Designing a small binder for Galdieria thiopurine S-methyltransferase

The surface that the binder covers on thiopurine S-methyltransferase from Galdieria is made mostly of loops. It takes in the polar start of the chain, a stretch carrying tryptophan and charged residues, and proline-rich segments with aromatic side chains. The binder is a helical miniprotein of 69 residues that lays its first helix across this site. Every structure and binding verdict here is computed, and none is measured.

Target sequence: MSETVSRVRQLTEKGAKVEGWNDCWKAGLTPWDRGSSLPILCELCKEDAFPKGYALVPGCGRGYDVLTLASESRVAIGLDCSEEAMKQAEQLRDSRGIPRERAQFVVGNFFDYPFGQKFNLVYDLTFFCALPPESRSKWAKRMKEIIEPGGELVTVVFPIGDYEGGPPYAMSLELYKQFLEPLGFESFYMKNISDQLPPSSIFVRWKLCQ

Starting binder: NFSSKDFDYIEFIVEQMKEAGYSAQEILDYIKRKLAGNEDYTVEEVIKEVLKDDPELLEELLRLLRESQ

Backbone model:
Amino acid sequence: MSETVSRVRQLTEKGAKVEGWNDCWKAGLTPWDRGSSLPILCELCKEDAFPKGYALVPGCGRGYDVLTLASESRVAIGLDCSEEAMKQAEQLRDSRGIPRERAQFVVGNFFDYPFGQKFNLVYDLTFFCALPPESRSKWAKRMKEIIEPGGELVTVVFPIGDYEGGPPYAMSLELYKQFLEPLGFESFYMKNISDQLPPSSIFVRWKLCQ
Amino acid sequence: NFSSKDFDYIEFIVEQMKEAGYSAQEILDYIKRKLAGNEDYTVEEVIKEVLKDDPELLEELLRLLRESQ
Repeated sequence: MSETVSRVRQLTEKGAKVEGWNDCWKAGLTPWDRGSSLPILCELCKEDAFPKGYALVPGCGRGYDVLTLASESRVAIGLDCSEEAMKQAEQLRDSRGIPRERAQFVVGNFFDYPFGQKFNLVYDLTFFCALPPESRSKWAKRMKEIIEPGGELVTVVFPIGDYEGGPPYAMSLELYKQFLEPLGFESFYMKNISDQLPPSSIFVRWKLCQ
Repeated sequence: NFSSKDFDYIEFIVEQMKEAGYSAQEILDYIKRKLAGNEDYTVEEVIKEVLKDDPELLEELLRLLRESQ
């Protein structure tokens, strides 16, 4: 195991320690941060493929996806437990000249943050796979709670594999189906994006049906 | 410009590829694609840095790289 991945797991106590994630950001130990949104997200945004209204990116880090999703018809909100990540996200937003009302960043806990509205879209990239396994059911229930009926959840199944431990924990399409389908999420779009995010990765769009 | 963040990201992705059972050749191919058009570092220099904690895989990638030249 690389020393970098090992140190992230140690500082975060296998993803369970909230202040450990902030320590990673303070130390510049953010190996998961690719520096940009995945090309498929950018492409679908250019095609105007996503719902208008409100979007959430939980665990948004430096906020690339929030800035990509923000538009004249969509307010994008990034949430992260790390104050340092949010400080850097605000700096990036401002440096790109994106209006603060279109791209908003909040520090908080995904599981209990009082958003004040439901979302038309939620985008989860590397947030679910960073959670301890015992939090997965709560994640799915929270998604159902915060997404408008008929709204959309986007998940990136990454990293696909069969190994123990994390973060990131090993993912599979079946694991996402296990937690999401019983709650009324139905996939309507799937694309293999392993060329954009190795190892095998699947971009999945889910509709909340009821 | 290639930075220390780029080395960390490549190391992170390679670790996931190792955990998923990717071959040494597949990992080498990823690194080559990531460095395509880069003039700051050679493939060999990147391999040595990102695999410093895995000497067996490092040696295999260096062997594969030499065979491809």

Substitutions are always in the binder, and residues of the enzyme are marked as the target's. Each variant is built on and compared with the working design, the best so far.

Q: What does D8->M/F12->W/E19->L do? In the first helix, D8 touches target P31, F12 lies against target P31, W32, F158 and P168, and E19 meets target Y163.

A: The variant is more likely to bind, by the model, and becomes the working design. M8 reaches target T4, L29 and T30 as well as P31, while W12 and L19 keep their predecessors' partners. Replacing acids and enlarging a ring probably suits this largely nonpolar surface, though no one substitution can take the credit.

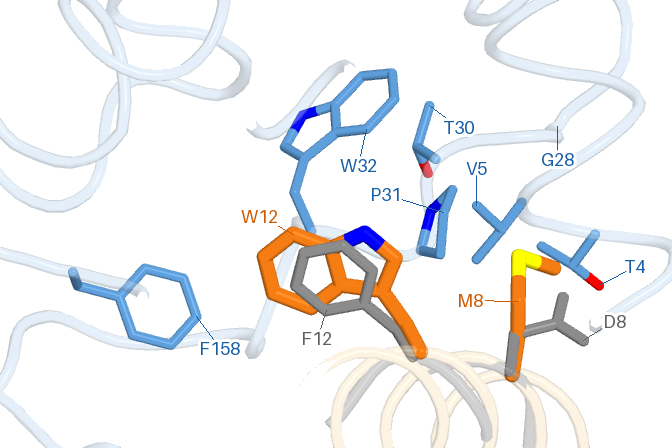
F12->W and D8->M near target T4, P31, W32 and F158, with old side chains gray, new ones orange and target residues blue. Here and below, any dashes link polar atoms that lie close in one sampled model; the text goes by what most predictions agree on, which may be fewer bonds.

Q: How does M8->S/E15->R/Y22->I fare? M8 covers target T4 and L29 to P31. E15 touches target M1, S2 and V5 and hydrogen-bonds to the S2 backbone, and Y22, in a loop, rests on target P199.

A: It is predicted to be very damaging, with no reliable placement of the binder. Serine has little of methionine's reach and arginine reverses the charge at 15, either of which could contribute.

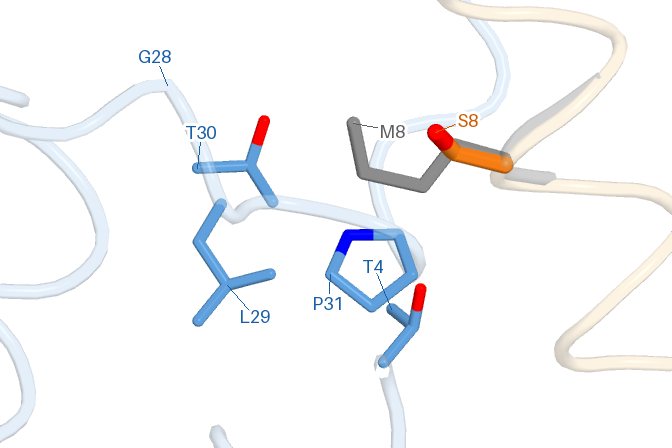
M8->S, overlaid on the earlier pose, beside target T4, L29, T30 and P31.

Q: What about K5->R, where the lysine in the first helix sits near the like charge of target R62?

A: The swap is predicted to be tolerated, without clear gain, so K5 stays. Arginine touches target D33 but remains a positive charge near R62, which may offset any benefit.

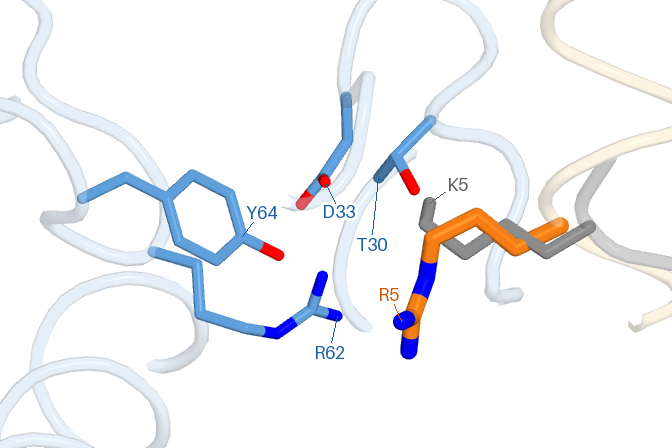
K5->R with target D33 and R62.

Q: What follows from Q16->L, where the glutamine lies against target P168 and P199?

A: This is predicted to be advantageous, and L16 joins the working design. Leucine keeps those contacts and adds target F158 and P159. A hydrocarbon side chain likely fits among these rings better than a polar amide does.

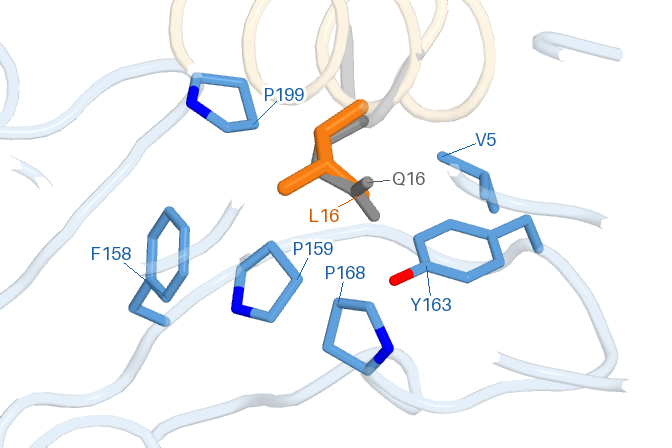
Q16->L among target F158, P159, P168 and P199.

Q: Next along the helix, M17 touches target P199. What does M17->P do?

A: By the model, the variant is far less likely to bind, and its position on the target is uncertain. Proline cannot donate a backbone hydrogen bond, so it probably distorts the main binding helix.

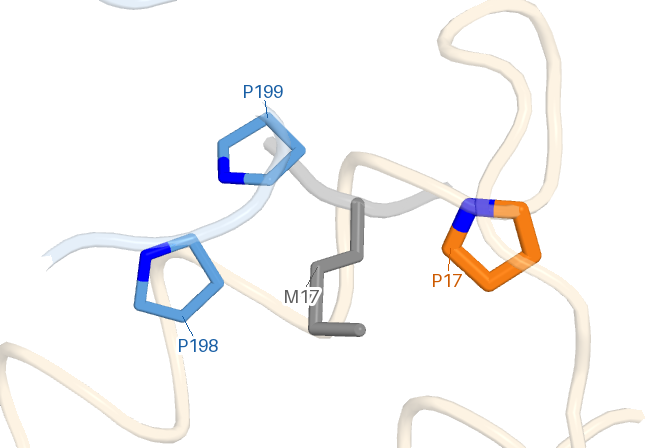
M17->P, overlaid on the earlier pose, next to target P198 and P199.

Q: I13 nestles against target F158 and P198. How does I13->W compare?

A: Tryptophan here is predicted to be severely damaging, and no dependable complex emerges. The likely reason is that its double ring is too large for the space isoleucine fills.

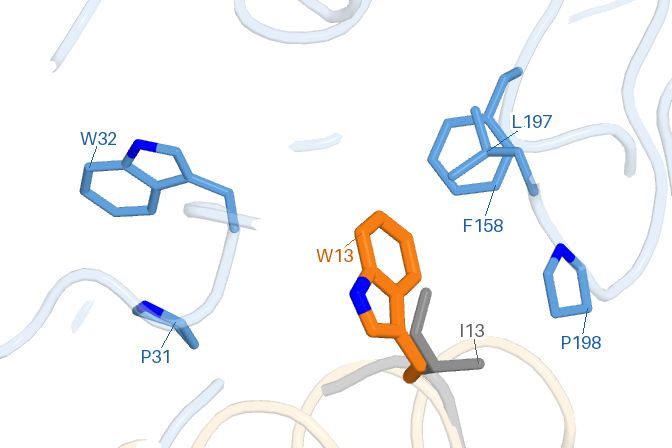
I13->W with target F158, L197 and P198.

Q: What happens with I13->Y/M17->A/Y22->R/Y30->R? I13 meets target F158 and P198, M17 and Y22 touch target P199, with Y22 also bonding to its backbone, and Y30 in the second helix rests on target P198.

A: Binding becomes much less likely, by the model, which finds no convincing arrangement. All these positions face the same target prolines, so crowding at 13, lost packing and added charge are all plausible causes.

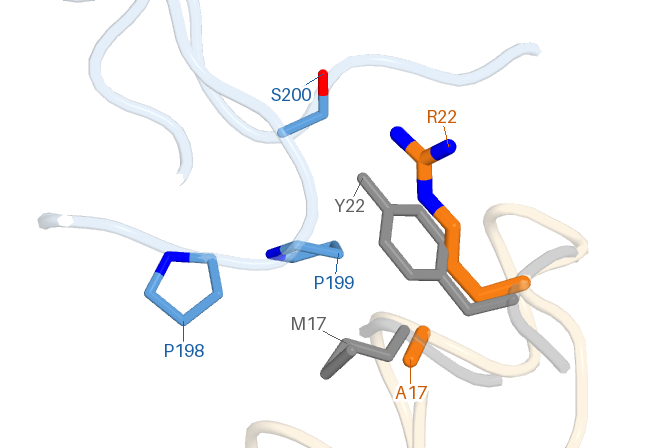
Y22->R and M17->A beside target P198, P199 and S200.

Q: And M8->A/Y9->I/D53->E? M8 spans target T4 and L29 to P31, Y9 leans on target R34, and the loop residue D53 lies near the like charge of target E3.

A: The set is predicted to be highly damaging, leaving the binder without a settled position. Shortening residue 8 and removing the ring at 9 may both cost packing, while glutamate keeps the charge at 53.

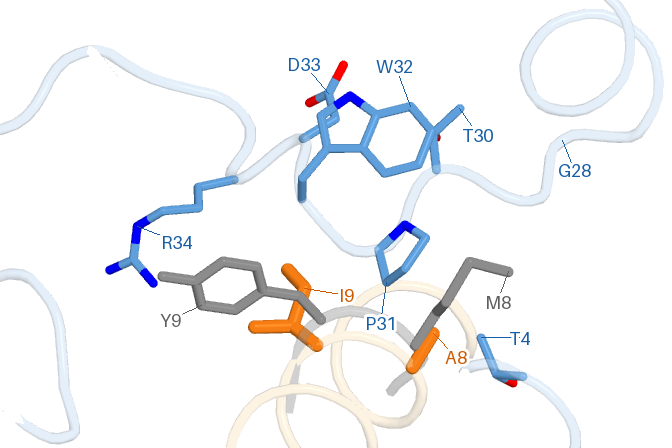
M8->A and Y9->I near target T30, P31, W32 and R34.

Q: What does Y9->F do, given that the tyrosine lies against target R34?

A: It is predicted to be tolerated, about level with the working design, which keeps Y9. Phenylalanine also lies against R34, suggesting that the hydroxyl is dispensable.

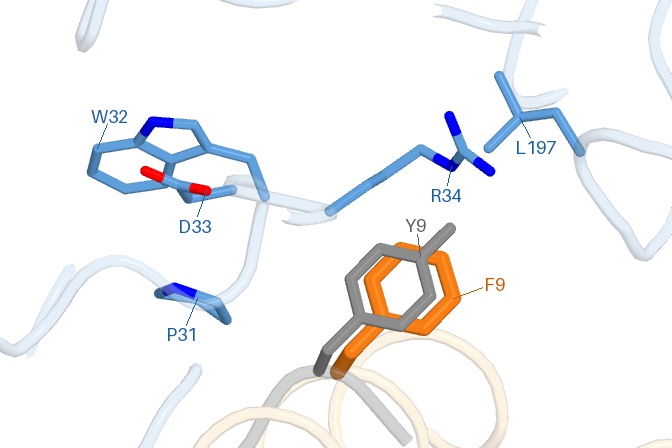
Y9->F with target W32, D33 and R34.

Q: How does M8->F/Y9->E/I13->W/A20->K turn out? M8 touches target T4 and L29 to P31, Y9 target R34, I13 target F158 and P198, and A20 target P199.

A: The variant is far less likely to bind, by the model, and has no trustworthy docking. I13->W is already very damaging alone in the predictions, so little can be learned about the other substitutions.

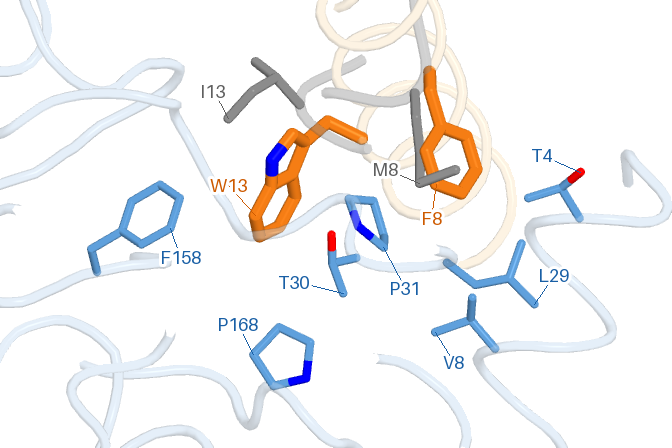
M8->F and I13->W with target T4, P31 and F158.

Q: What comes of K5->E/W12->V/E15->W? K5 is near target R62, W12 sits among target P31, W32, F158 and P168, and E15 holds target M1, S2 and V5.

A: Together they are predicted to be very damaging, and the binding mode is unresolved. Glutamate might suit R62, but valine probably leaves a gap at the center, and tryptophan lacks the acid that bonds to the S2 backbone.

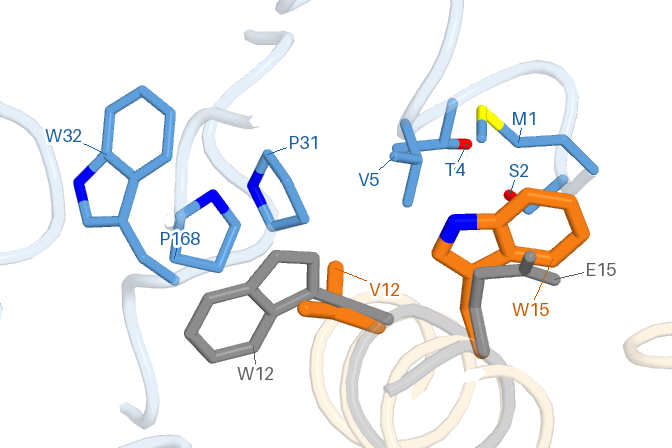
W12->V and E15->W, overlaid on the earlier pose, near target M1, S2, P31 and W32.

Q: What of Y9->S/E11->S/L19->V/D53->N? Y9 touches target R34, E11 hydrogen-bonds to target S2 and T4, L19 meets target Y163, and D53 is near target E3.

A: By the model, this variant is much less likely to bind, with no firm placement. The shorter side chains at 9, 11 and 19 may fall short of their partners, outweighing any relief from removing the charge at 53.

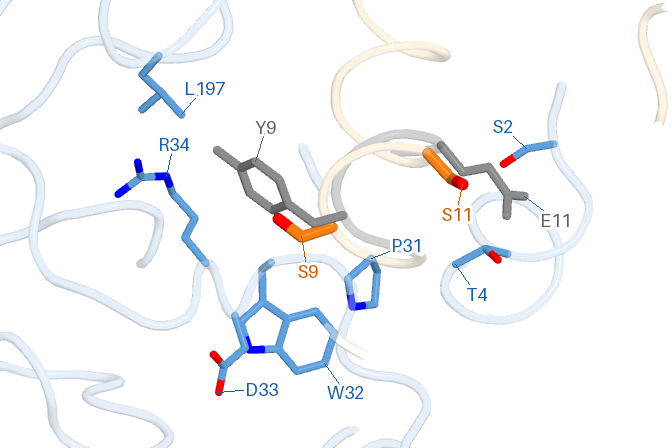
Y9->S and E11->S with target S2, T4 and R34.

Q: With L16 now in place, what does K5->R do? The lysine still sits near target R62.

A: Again it is predicted to be tolerated and no more, so it is not kept. Arginine stays near R62, this time without the contact to target D33, so that contact seems variable.

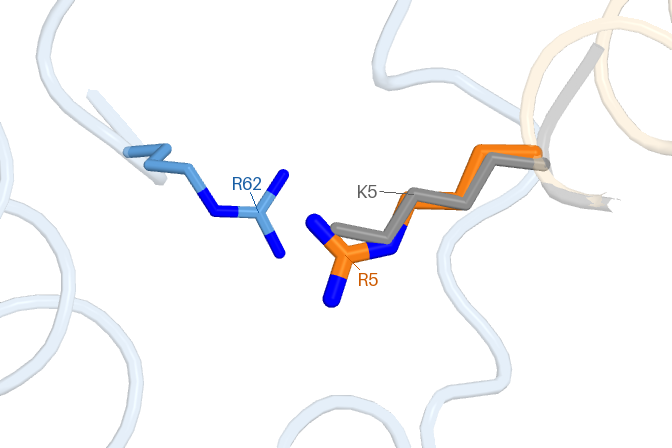
K5->R beside target R62.

Q: How does I13->F/E15->L/A20->W do? I13 touches target F158 and P198, E15 target M1, S2 and V5, and A20 target P199.

A: The prediction is that it is severely damaging, with no credible complex. Large rings at 13 and 20 could crowd the target's prolines, and leucine cannot make glutamate's hydrogen bond.

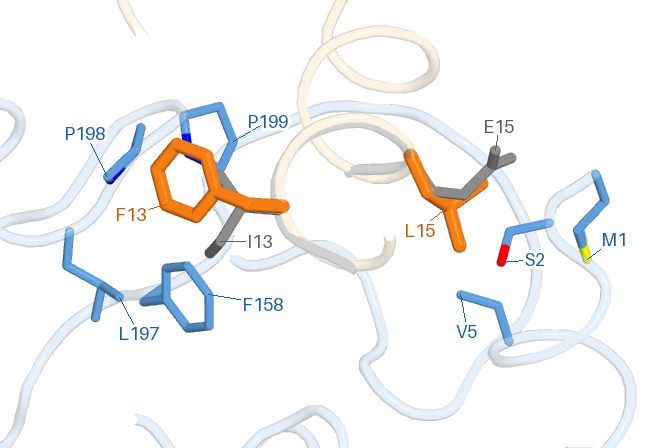
I13->F and E15->L, overlaid on the earlier pose, with target M1, S2, F158 and P198.

Q: What results from E15->F/Y22->N/D53->N? E15 bonds to the backbone of target S2, Y22 packs against and bonds to target P199, and D53 is near target E3.

A: The variant is far less likely to bind, by the model, although it still docks. F15 touches target M1 and V5 but loses S2, N22 only grazes target P199, and N53 just brushes target M1 and E3. Y9 gains target D33, while M8 loses target T30 and L16 loses target P159. Giving up backbone hydrogen bonds on both sides of the site may loosen the fit.

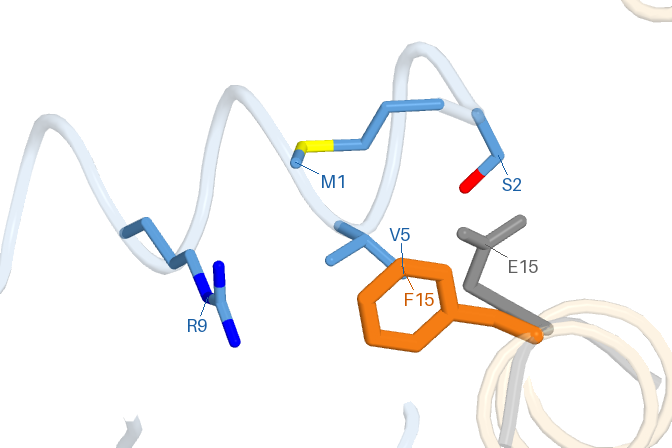
E15->F with target M1, S2 and V5.

Q: What does K5->R/Y9->F/I10->T/L65->Y do? K5 is near target R62 and Y9 touches target R34. I10 in the first helix and L65 in the fourth make no consistent contact with the target.

A: The combination is predicted to be advantageous and becomes the working design. R5 forms a salt bridge with target D33, though still near R62, and F9 touches target W32 as well as R34. T10 and Y65 make no lasting contact. These new interactions may help, but K5->R and Y9->F are each neutral alone, so the source of the gain is unclear.

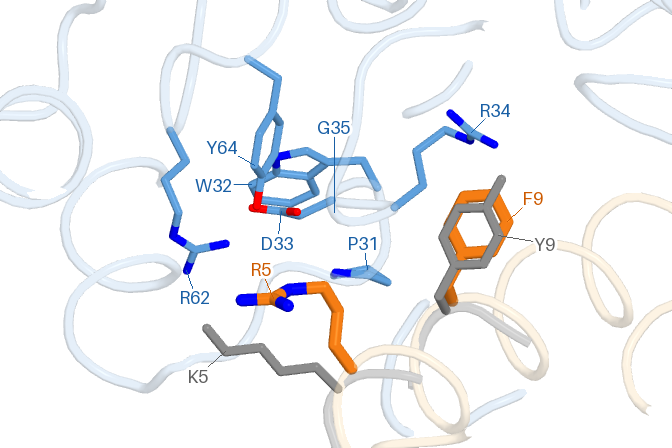
Y9->F and K5->R with target W32, D33, R34 and R62.

Q: What is the effect of E11->L/E15->M/L16->Q? E11 bonds to target S2 and T4, E15 to the S2 backbone, and L16 lies against target F158, P159 and P168.

A: It is predicted to be highly damaging, and the binder finds no dependable position. Earlier designs dock with Q16, so losing the glutamates' hydrogen bonds is the likelier main cause.

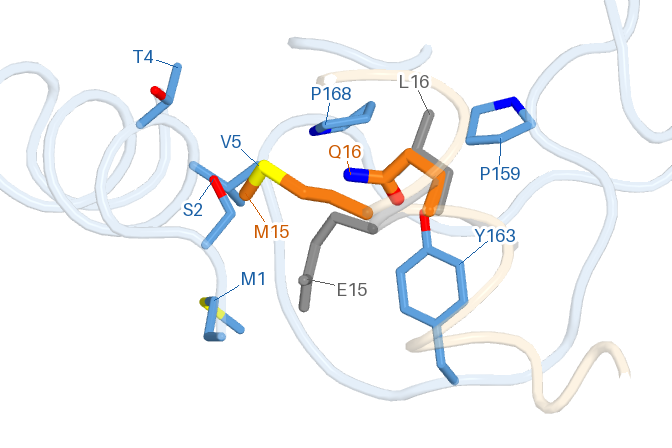
L16->Q and E15->M, overlaid on the earlier pose, with target M1, S2, P159 and P168.

The best design overall carries K5->R/D8->M/Y9->F/I10->T/F12->W/Q16->L/E19->L/L65->Y. By the model it is far more likely to bind than the starting binder, and its interface is predicted with confidence.

Final binder: NFSSRDFMFTEWIVELMKLAGYSAQEILDYIKRKLAGNEDYTVEEVIKEVLKDDPELLEELLRLYRESQ

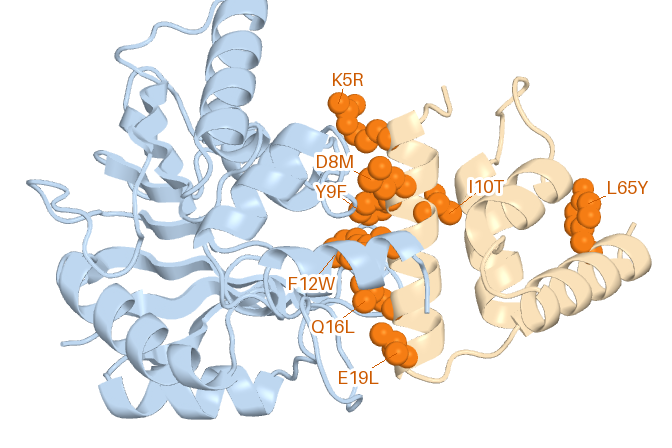
The final complex, with the target pale blue, the binder pale orange and side chains that differ from the start as orange spheres.

The predictions favor an unbroken first helix with a nonpolar face. That means methionine at 8 against target L29 to P31, a large aromatic at 12 among target P31, W32, F158 and P168, and compact aliphatic residues at 13 and 16 by target F158. Leucine at 16 is the only gain traced to a single substitution. Leucine at 19 covers target Y163, and M17, Y22 and Y30 cover target P198 and P199.

At the edges, the predictions favor glutamates at 11 and 15 for hydrogen bonds to the start of the target chain, and an aromatic at 9 against target R34. Arginine at 5 can pair with target D33 but brings no gain alone. The clearest things to avoid are proline at 17 and tryptophan at 13. Other rings at 13, small residues at 8 or 12, and loss of E11, E15 or Y22 also look unfavorable, though each is seen only alongside other substitutions.